Editing an antibody against a Legionella DUF3617 protein

The target is a DUF3617 family protein from Legionella, possibly a single domain of it. The site lies mostly on strands, with a few loop residues, and the binder is an antibody Fv. The structures are computed rather than measured, so read every effect on binding as a prediction.

Target sequence: MLLNKSKLSVLSLACAISMFTVFPSSAAPELDPCDNITGKWVGVTNSYKCTWDATAEFQKYKSTIRMDYHLKPRSKCGDEMDIIYSGTCKRAYLKIETNVLGTIFGDSIFLRDADGTEVNLQKR

Starting antibody: VH: QVQLVQSGAEVKKPGASVKVSCKAFGYTFTDHFIHWVRQAPGQGLEWVGWINPEEGDANYAQKFQGRVTMTRDTSISTAYMELSRLRSDDTAVYYCAREDKGGKRALYLDYWGQGTMVTVSS VL: DIQMTQSPSSVSASVGDRVTIACRASQSIDKKLNWYQQRPGKAPQLLIYAASNLQSGVPSRFSGSGSGTDFTLTINSLQPEDFATYYCQQFDLFPYTFGGGTKLEIK

Here is the predicted structure of the unmutated complex.
């Protein structure tokens, strides 16, 4: 779902470590990180022999989100993808369609699909 | 074979409420938004709102805010639209329709119910 | 709200004719526009999605074009079953508004 039919490994070991160390207790109600999701987000992801530019534009209504997802290969190694996905964002956790999970912290979003593809997005 | 089957025609007096049902067949009900669209006799299509069946969130056109409620029962794959404080200009056929998506940023209504005629008369 | 304006509101034509129907949005919607066909007494049916893509089972005599604010639906060589009302709908921003419709009548 996050790549156009590419089976692939990922990389971001540093991101995984950072997420593991950032589980503080949420003692007081702060702004829901999902409240920052609306807008344009950009990132880069990799598959075997291909590097991709990813753009996600989110709209949110209550817990429901739409993600306008654009995936463009940097070379002739794959096919461009343009699709609008739907899902939810609650308490910093995203679920998009049936098999994409993610987290949002400030201006960073991390997504992973069932095939193990990972995308790191930064808000513009 | 995807199918949406709606409840039967209703005749109501001004000030009453009506609740129309839309039962889904042939697909995973919670995977697709349901839209409600109405059509007054001899008139065009008017978007009323959508419901996300997974979460139950609903979004309404401003014209209907405060009078419309969209709900669902996922155990029987059924969406509902309730319109209150009915007026004669609410007389219309009310359709439910399934949202689907395609490539090229497409969102569209690919399957429609047969429609439910709601007549509001003094 | 995004206003969708269709023209003409009705058109009379004969079998075999070519007809063009216009739809204009009050602001740019890119290609986020669908066309629906509604035959008398029936529910609408999806005809074209994302401005120019034919839904499965739709005859190739139908085509759509446009981007931004101006869109057209073209029917080449009208058939008897094409006499219906045609609606555009934008899906860029809530509410997902429809055009007023274009009724295509037999001459």
């Amino acid at each position: 779902m996050l790549l156009n039919k590419s089976k692939l490994s990922v990389l971001s070991l540093a991101c995984a470590i950072s997420m593991f160390t950032v589980f503080p207790s949420s003692a007081a109600p702060e702004l829901d990180p999902c409240d920052n999701i609306t807008g344009k987000w950009v990132g880069v992801t990799n598959s075997y022999k291909c590097t991709w530019d990813a753009t996600a534009e989110f709209q949110k209504y209550k817990s429901t989100i739409r993600m306008d997802y654009h995936l463009k290969p940097r070379s002739k190694c794959g096919d461009e993808m343009d699709i609008i996905y739907s899902g939810t964002c609650k308490r910093a956790y995203l679920k998009i369609e049936t098999n994409v999970l993610g987290t949002i912290f400030g201006d960073s979003i991390f997504l992973r699909d069932a095939d193990g593809t990972e995308v790191n997005l930064q808000k513009r | 074979q995807v199918q949406l089957v709606q409840s039967g025609a209703e005749v109501k007096k001004p000030g009453a409420s009506v609740k129309v049902s839309c039962k889904a067949f042939g697909y995973t009900f919670t995977d697709h938004f349901i839209h409600w669209v109405r059509q007054a006799p001899g008139q065009g299509l008017e978007w009323v709102g959508w419901i996300n069946p997974e979460e139950g969130d609903a979004n309404y056109a401003q014209k209907f805010q405060g009078r419309v409620t969209m709900t669902r029962d996922t155990s029987i794959s059924t969406a509902y639209m309730e319109l209150s404080r009915l007026r004669s200009d609410d007389t219309a056929v009310y359709y439910c329709a399934r949202e689907d998506k395609g490539g090229k940023r497409a969102l569209y209504l690919d399957y429609w119910g047969q429609g439910t005629m709601v007549t509001v008369s003094s | 709200d995004i206003q969708m304006t269709q023209s003409p509101s009705s058109v009379s034509a004969s079998v075999g004719d070519r007809v063009t129907i216009a739809c204009r949005a009050s602001q740019s919607i890119d290609k986020k526009l669908n066309w629906y066909q509604q035959r008398p007494g029936k529910a609408p049916q999806l005809l074209i999605y994302a401005a120019s893509n034919l839904q499965s089972g739709v005859p190739s005599r139908f085509s759509g074009s446009g981007s931004g604010t101006d869109f057209t639906l073209t029917i080449n060589s009208l058939q008897p079953e094409d006499f219906a009302t045609y609606y555009c709908q934008q899906f860029d921003l809530f509410p997902y508004t429809f055009g007023g419709g274009t009724k295509l009548e037999i001459k």

Numbering runs sequentially along each chain, not by an antibody scheme. Antibody residues are marked heavy or light, and unmarked residues belong to the target. Each mutant is built on and compared with the parent sequence, meaning the best design so far.

Mutant 1. Heavy G102S/D110G comes with light K32Y. In CDR-H3, heavy Gly102 grazes Asp82 and Ile83 and heavy Asp110 has no stable contact, while light Lys32 forms a salt bridge with Asp68. Predicted engagement of the target wanes sharply, and the parent sequence stays. Heavy Ser102 only brushes Ile83, and the other new residues make no lasting contact. Losing the charge pair may contribute, as may altered loop support.

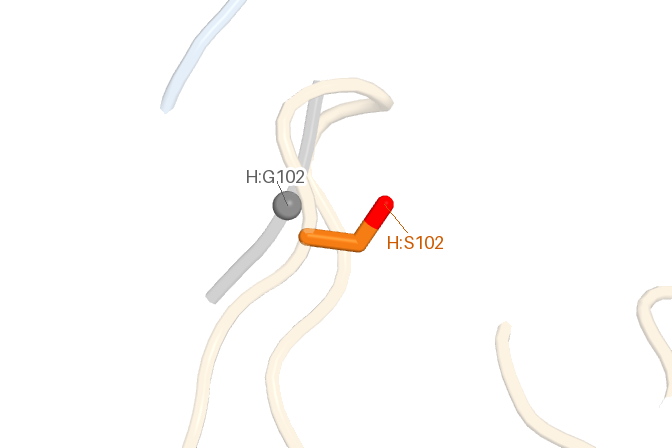
Heavy G102S, with the old residue gray and the new orange; target residues, blue in close-ups, are too distant to appear here. Each close-up shows one of several predicted models, with close polar atoms joined by dashes; some don't hold up in repeat predictions, and the text doesn't count them.

Mutant 2. Heavy F33Y/G102H alters the same glycine and adds a hydroxyl to a CDR-H1 ring resting against Thr64, Arg66 and Ser86. The computed effect on binding is a reduction, so both edits are dropped. The pose shifts, heavy Tyr33 keeps only Thr64, and heavy His102 finds no partner. Either the hydroxyl or the bulkier loop residue may be hard to accommodate.

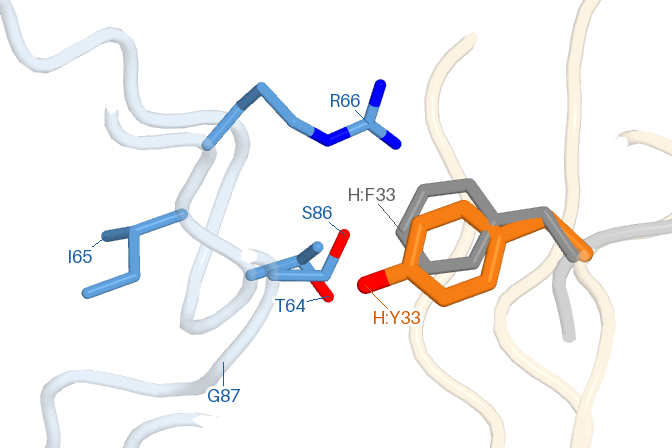
Heavy F33Y beside target Thr64, Arg66 and Ser86.

Mutant 3. Heavy G102S is paired with light Y96F. The glycine skims Asp82 and Ile83, and light Tyr96, in CDR-L3, hydrogen-bonds to Arg66. This variant shows a predicted gain in affinity and becomes the parent sequence. Heavy Ser102 lies against Tyr85 and hydrogen-bonds to Glu97 and the Ser86 backbone, while heavy Gly103 and Lys104 bond backbone to backbone with Ile84. Light Phe96 lets go of Arg66. Closer pairing of CDR-H3 with the strand may explain the gain, but the serine made none of these bonds in mutant 1, so context appears to matter.

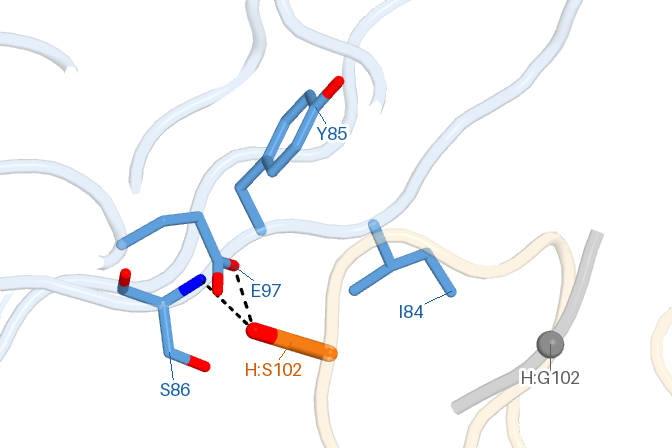
Heavy G102S near target Ile84, Tyr85, Ser86 and Glu97, with the old binder overlaid on the new pose.

Mutant 4. Heavy G103N and light K32N replace the glycine bonded to the Ile84 backbone and the lysine paired with Asp68. Modelled engagement weakens, and neither edit is kept. Both interactions vanish, as does the salt bridge from heavy Glu99 to Arg66, and heavy Phe33 leaves Arg66 and Ser86. A new bridge from heavy Lys104 to Glu97 apparently cannot compensate.

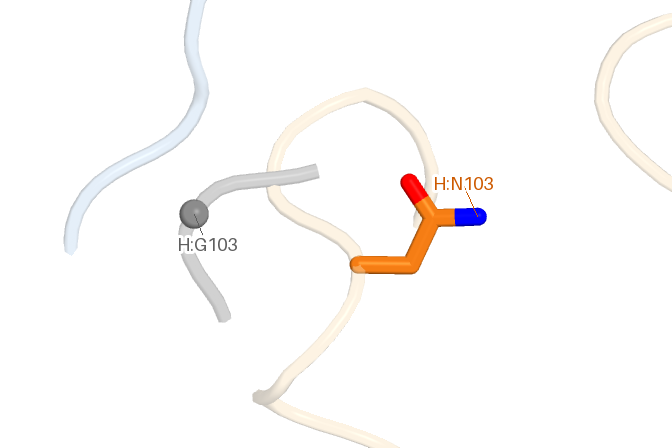
Heavy G103N, with the old binder overlaid on the new pose and no target residue near enough to draw.

Mutant 5. Heavy D100N/G103T comes with light P95L. Of the old residues, only heavy Gly103 holds the target, through its backbone bond to Ile84. The predicted effect on binding is an improvement, and all three edits enter the parent sequence. The pose shifts: heavy Lys101 regains Ile83 and Tyr85 and the heavy Ala58 backbone bonds to Tyr61, while heavy Ser102 gives up Tyr85 and Ser86. Heavy Thr103 merely grazes Asp82 and Ile83 and the other new residues have no stable contact, so the benefit is probably indirect, perhaps through loop shape.

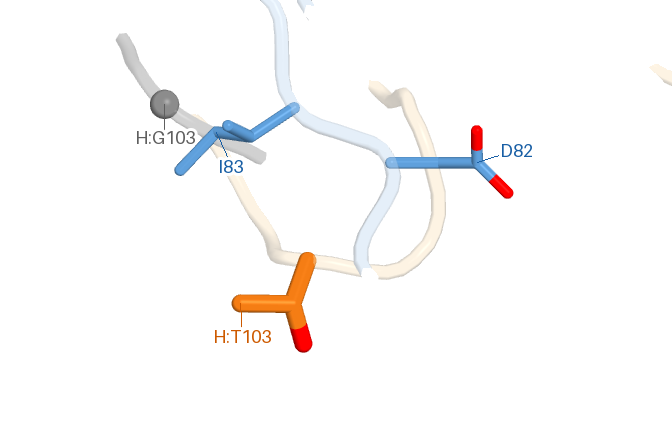
Heavy G103T near target Asp82 and Ile83, with the old binder overlaid on the new pose.

Mutant 6. Heavy F33Y/T103H/K104N changes the ring over Thr64, Arg66 and Ser86, plus two CDR-H3 residues that brush Asp82. Engagement is predicted to fall steeply, and the parent sequence stands. Heavy Tyr33 keeps the ring's partners, heavy His103 meets Met81, and heavy Asn104 bonds backbone to backbone with Asp82. Heavy Trp50 loses its packing with Tyr61, and heavy Asn52 with Thr64, though this hardly explains so large a drop.

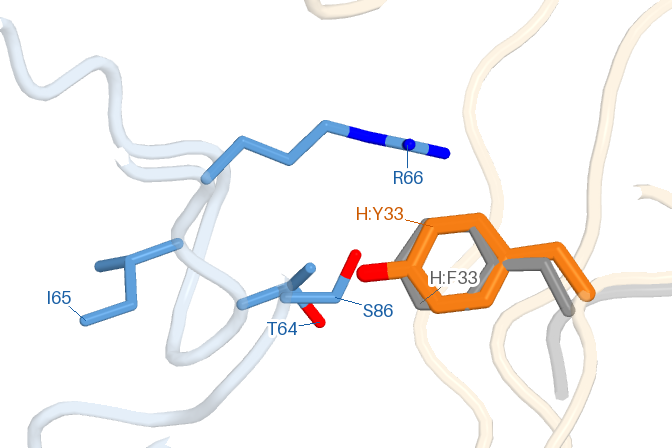
Heavy F33Y among target Thr64, Ile65, Arg66 and Ser86.

Mutant 7. Heavy N59F/E99L replaces a CDR-H2 asparagine lying against Tyr61 and the CDR-H3 glutamate paired with Arg66. The variant shows a large loss in computed affinity and is discarded. Heavy Phe59 still meets Tyr61, but heavy Leu99 has no partner and heavy Phe33 slips off Arg66. A likely cause is that leucine cannot balance the arginine's charge.

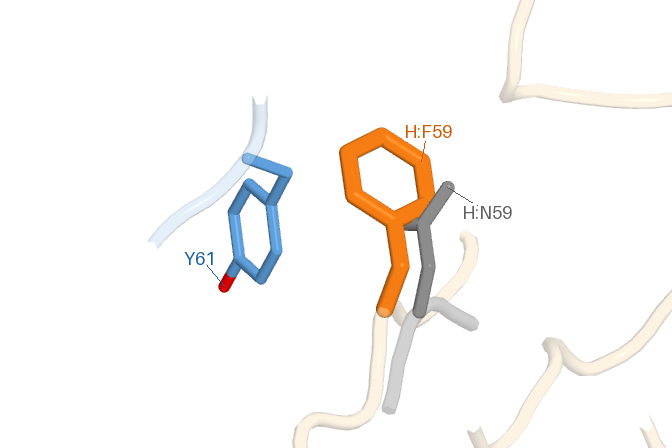
Heavy N59F beside target Tyr61.

Mutant 8. Heavy F33Y joins light F94L. Heavy Phe33 covers Thr64, Arg66 and Ser86, while light Phe94 spans Gln59, Lys60, Tyr61, Ile65 and Arg66. The expected effect on binding is a reduction, leaving the parent sequence in place. Heavy Tyr33 retains its neighbours, but light Leu94 reaches only Gln59. Lost contacts need not be the cause, since burying a hydroxyl can be costly even when packing looks unchanged.

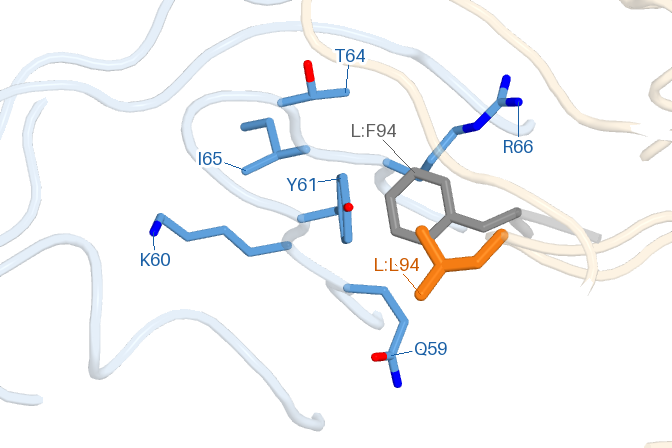
Light F94L with target Gln59, Tyr61 and Arg66.

Mutant 9. Heavy F33Y/N52Q with light F94L repeats those ring edits and lengthens a CDR-H2 asparagine that touches and hydrogen-bonds to Thr64. Predicted engagement wanes, and the mutant is set aside. Heavy Gln52 preserves both interactions, heavy Tyr33 loses Thr64, and light Leu94 again meets only Gln59. The longer amide seems to fit without rescuing the other edits.

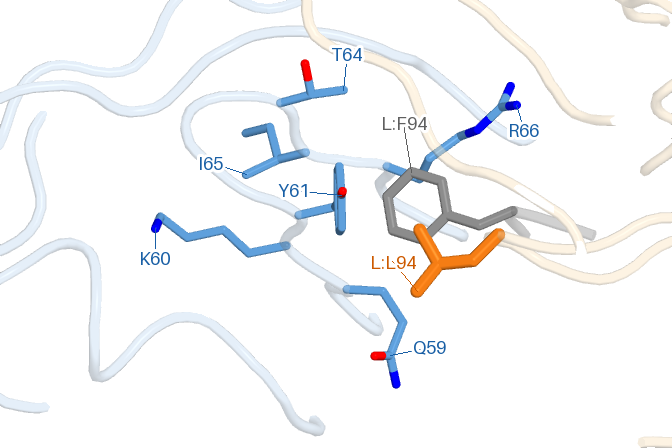
Light F94L facing target Gln59, Lys60, Tyr61 and Ile65.

Mutant 10. Heavy N52S/E55S/R105F replaces the asparagine bonded to Thr64, a glutamate paired with Lys90, and an arginine bridging Asp68 and Asp82. The modelled result is a loss in affinity, so nothing carries forward. Heavy Ser52 only skims Thr64, which now hydrogen-bonds to heavy Ser55. Heavy Phe105 keeps the arginine's packing and backbone bond, but the salt bridges at both positions are gone, suggesting that shape cannot substitute for charge.

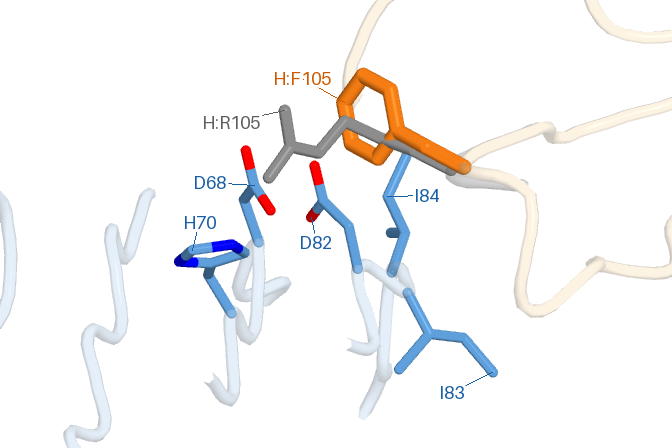
Heavy R105F beside target Asp68, Asp82 and Ile84.

Mutant 11. Heavy H32Y/T103P comes with light L93G. Heavy His32 has no stable contact, heavy Thr103 grazes Asp82 and Ile83, and light Leu93 rests against Gln59, Arg66 and Ile84, its backbone bonded to Arg66. The predicted effect on binding is roughly neutral, and the parent sequence stays. The edited heavy positions remain peripheral, and light Gly93 scarcely reaches the target. Heavy Leu107 gains Arg66 and light Lys32 recovers a bridge to Asp68 that the parent sequence lacks, possibly offsetting the loss.

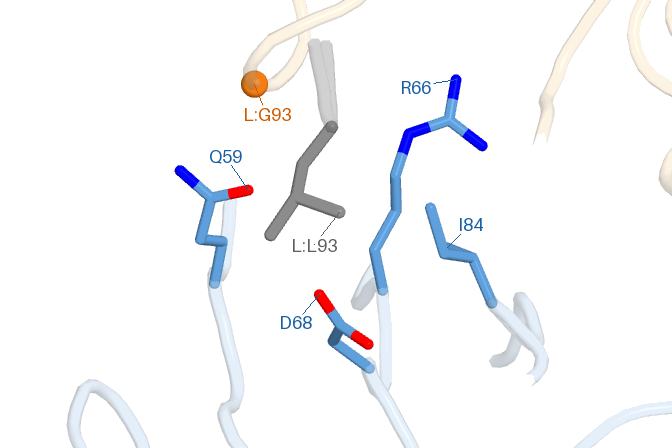
Light L93G near target Gln59, Arg66, Asp68 and Ile84.

Mutant 12. Heavy F33D/D57T with light F94K puts charges in place of both phenylalanines touching Arg66, and replaces an aspartate hydrogen-bonded to Thr64 and the Ser63 backbone. The variant shows a large predicted loss in affinity and is dropped. No reliable pose emerges, so its contacts are unknown. Disturbing nonpolar packing and a hydrogen-bond network together is a plausible cause.

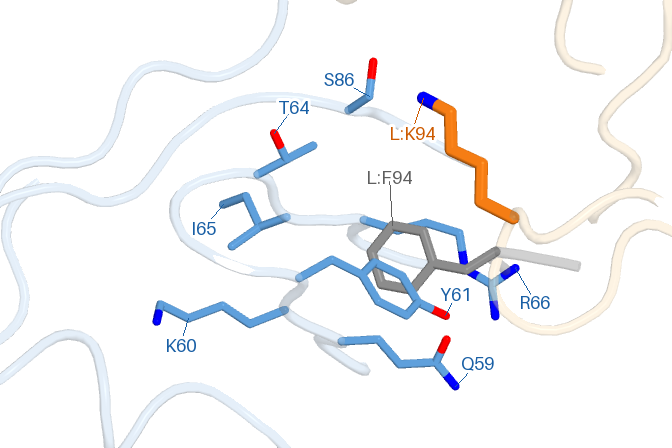
Light F94K with target Gln59, Tyr61 and Arg66.

Mutant 13. Heavy D31E/S102N accompanies light F94A. Heavy Asp31 brushes Thr98, heavy Ser102 brushes Asp82 and Ile83, and light Phe94 covers the patch around Tyr61. Computed engagement persists about unchanged, and the parent sequence is retained. Heavy Glu31 settles against Thr98, heavy Asn102 stays marginal, and light Ala94 keeps only Arg66. The ring thus appears dispensable here, perhaps helped by light Lys32 bridging to Asp68 and light Phe91 meeting Ile84.

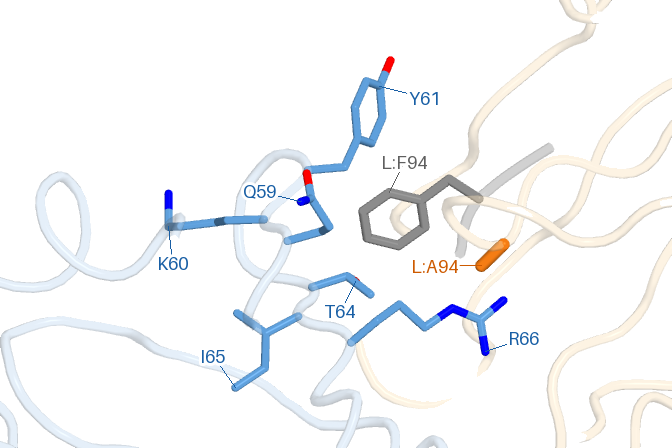
Light F94A beside target Gln59, Tyr61, Ile65 and Arg66.

Mutant 14. Heavy E99Y/T103S replaces the glutamate paired with Arg66 and the threonine skimming Asp82 and Ile83. The predicted effect on binding is a large reduction, and the edits are not kept. In a shifted pose, heavy Tyr99 hydrogen-bonds to Ser86 and Glu97, heavy Ser103 grazes Asp82, and heavy Phe33 loses Arg66 and Ser86. As in mutant 7, the missing salt bridge is the likeliest cause.

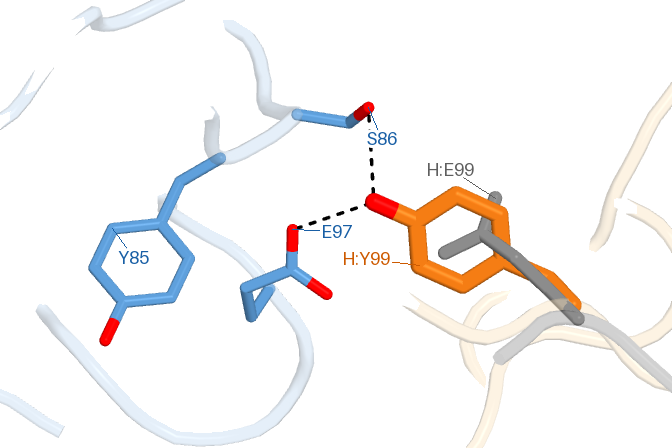
Heavy E99Y near target Tyr85, Ser86 and Glu97, with the old binder overlaid on the new pose.

The best design is mutant 5, which carries heavy D100N/G102S/G103T and light P95L/Y96F. It is predicted to bind far better than the start, with a confidently modelled interface.

Final antibody: VH: QVQLVQSGAEVKKPGASVKVSCKAFGYTFTDHFIHWVRQAPGQGLEWVGWINPEEGDANYAQKFQGRVTMTRDTSISTAYMELSRLRSDDTAVYYCARENKSTKRALYLDYWGQGTMVTVSS VL: DIQMTQSPSSVSASVGDRVTIACRASQSIDKKLNWYQQRPGKAPQLLIYAASNLQSGVPSRFSGSGSGTDFTLTINSLQPEDFATYYCQQFDLFLFTFGGGTKLEIK

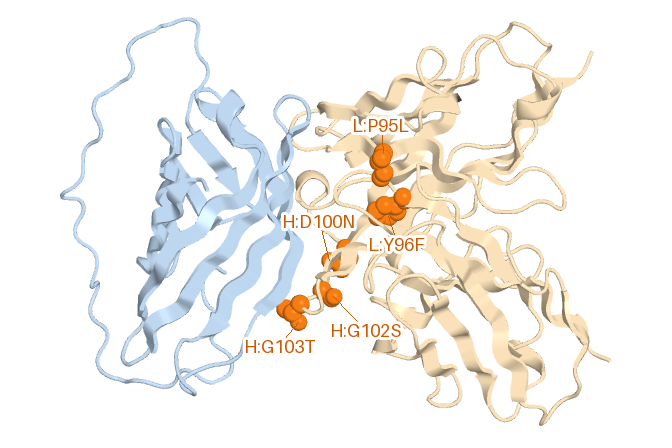
The final complex, with the target pale blue, the antibody pale orange and side chains that differ from the start as orange spheres.

The predictions favor a binder that meets Arg66 with an acid at heavy 99 and phenylalanine at heavy 33. They also favor complementary charges nearby: heavy Arg105 against Asp68 and Asp82, and heavy Glu55 against Lys90. Heavy Asn52 and Asp57 supply hydrogen bonds around Thr64. Heavy Trp50 on Tyr61, heavy Glu54 on Lys95 and heavy Lys101 on Glu97 also carry the interface, though they are never varied. Light Leu93 and Phe94 add nonpolar packing, yet each can shrink in some combinations at little predicted cost.

Both predicted gains combine a small hydroxyl side chain at heavy 102 or 103 with a CDR-L3 edit. The models disfavor uncharged replacements for heavy Glu99, tyrosine or aspartate at heavy 33, and trading salt bridges for packing. Because every mutant combines edits, these preferences are inferences rather than isolated effects.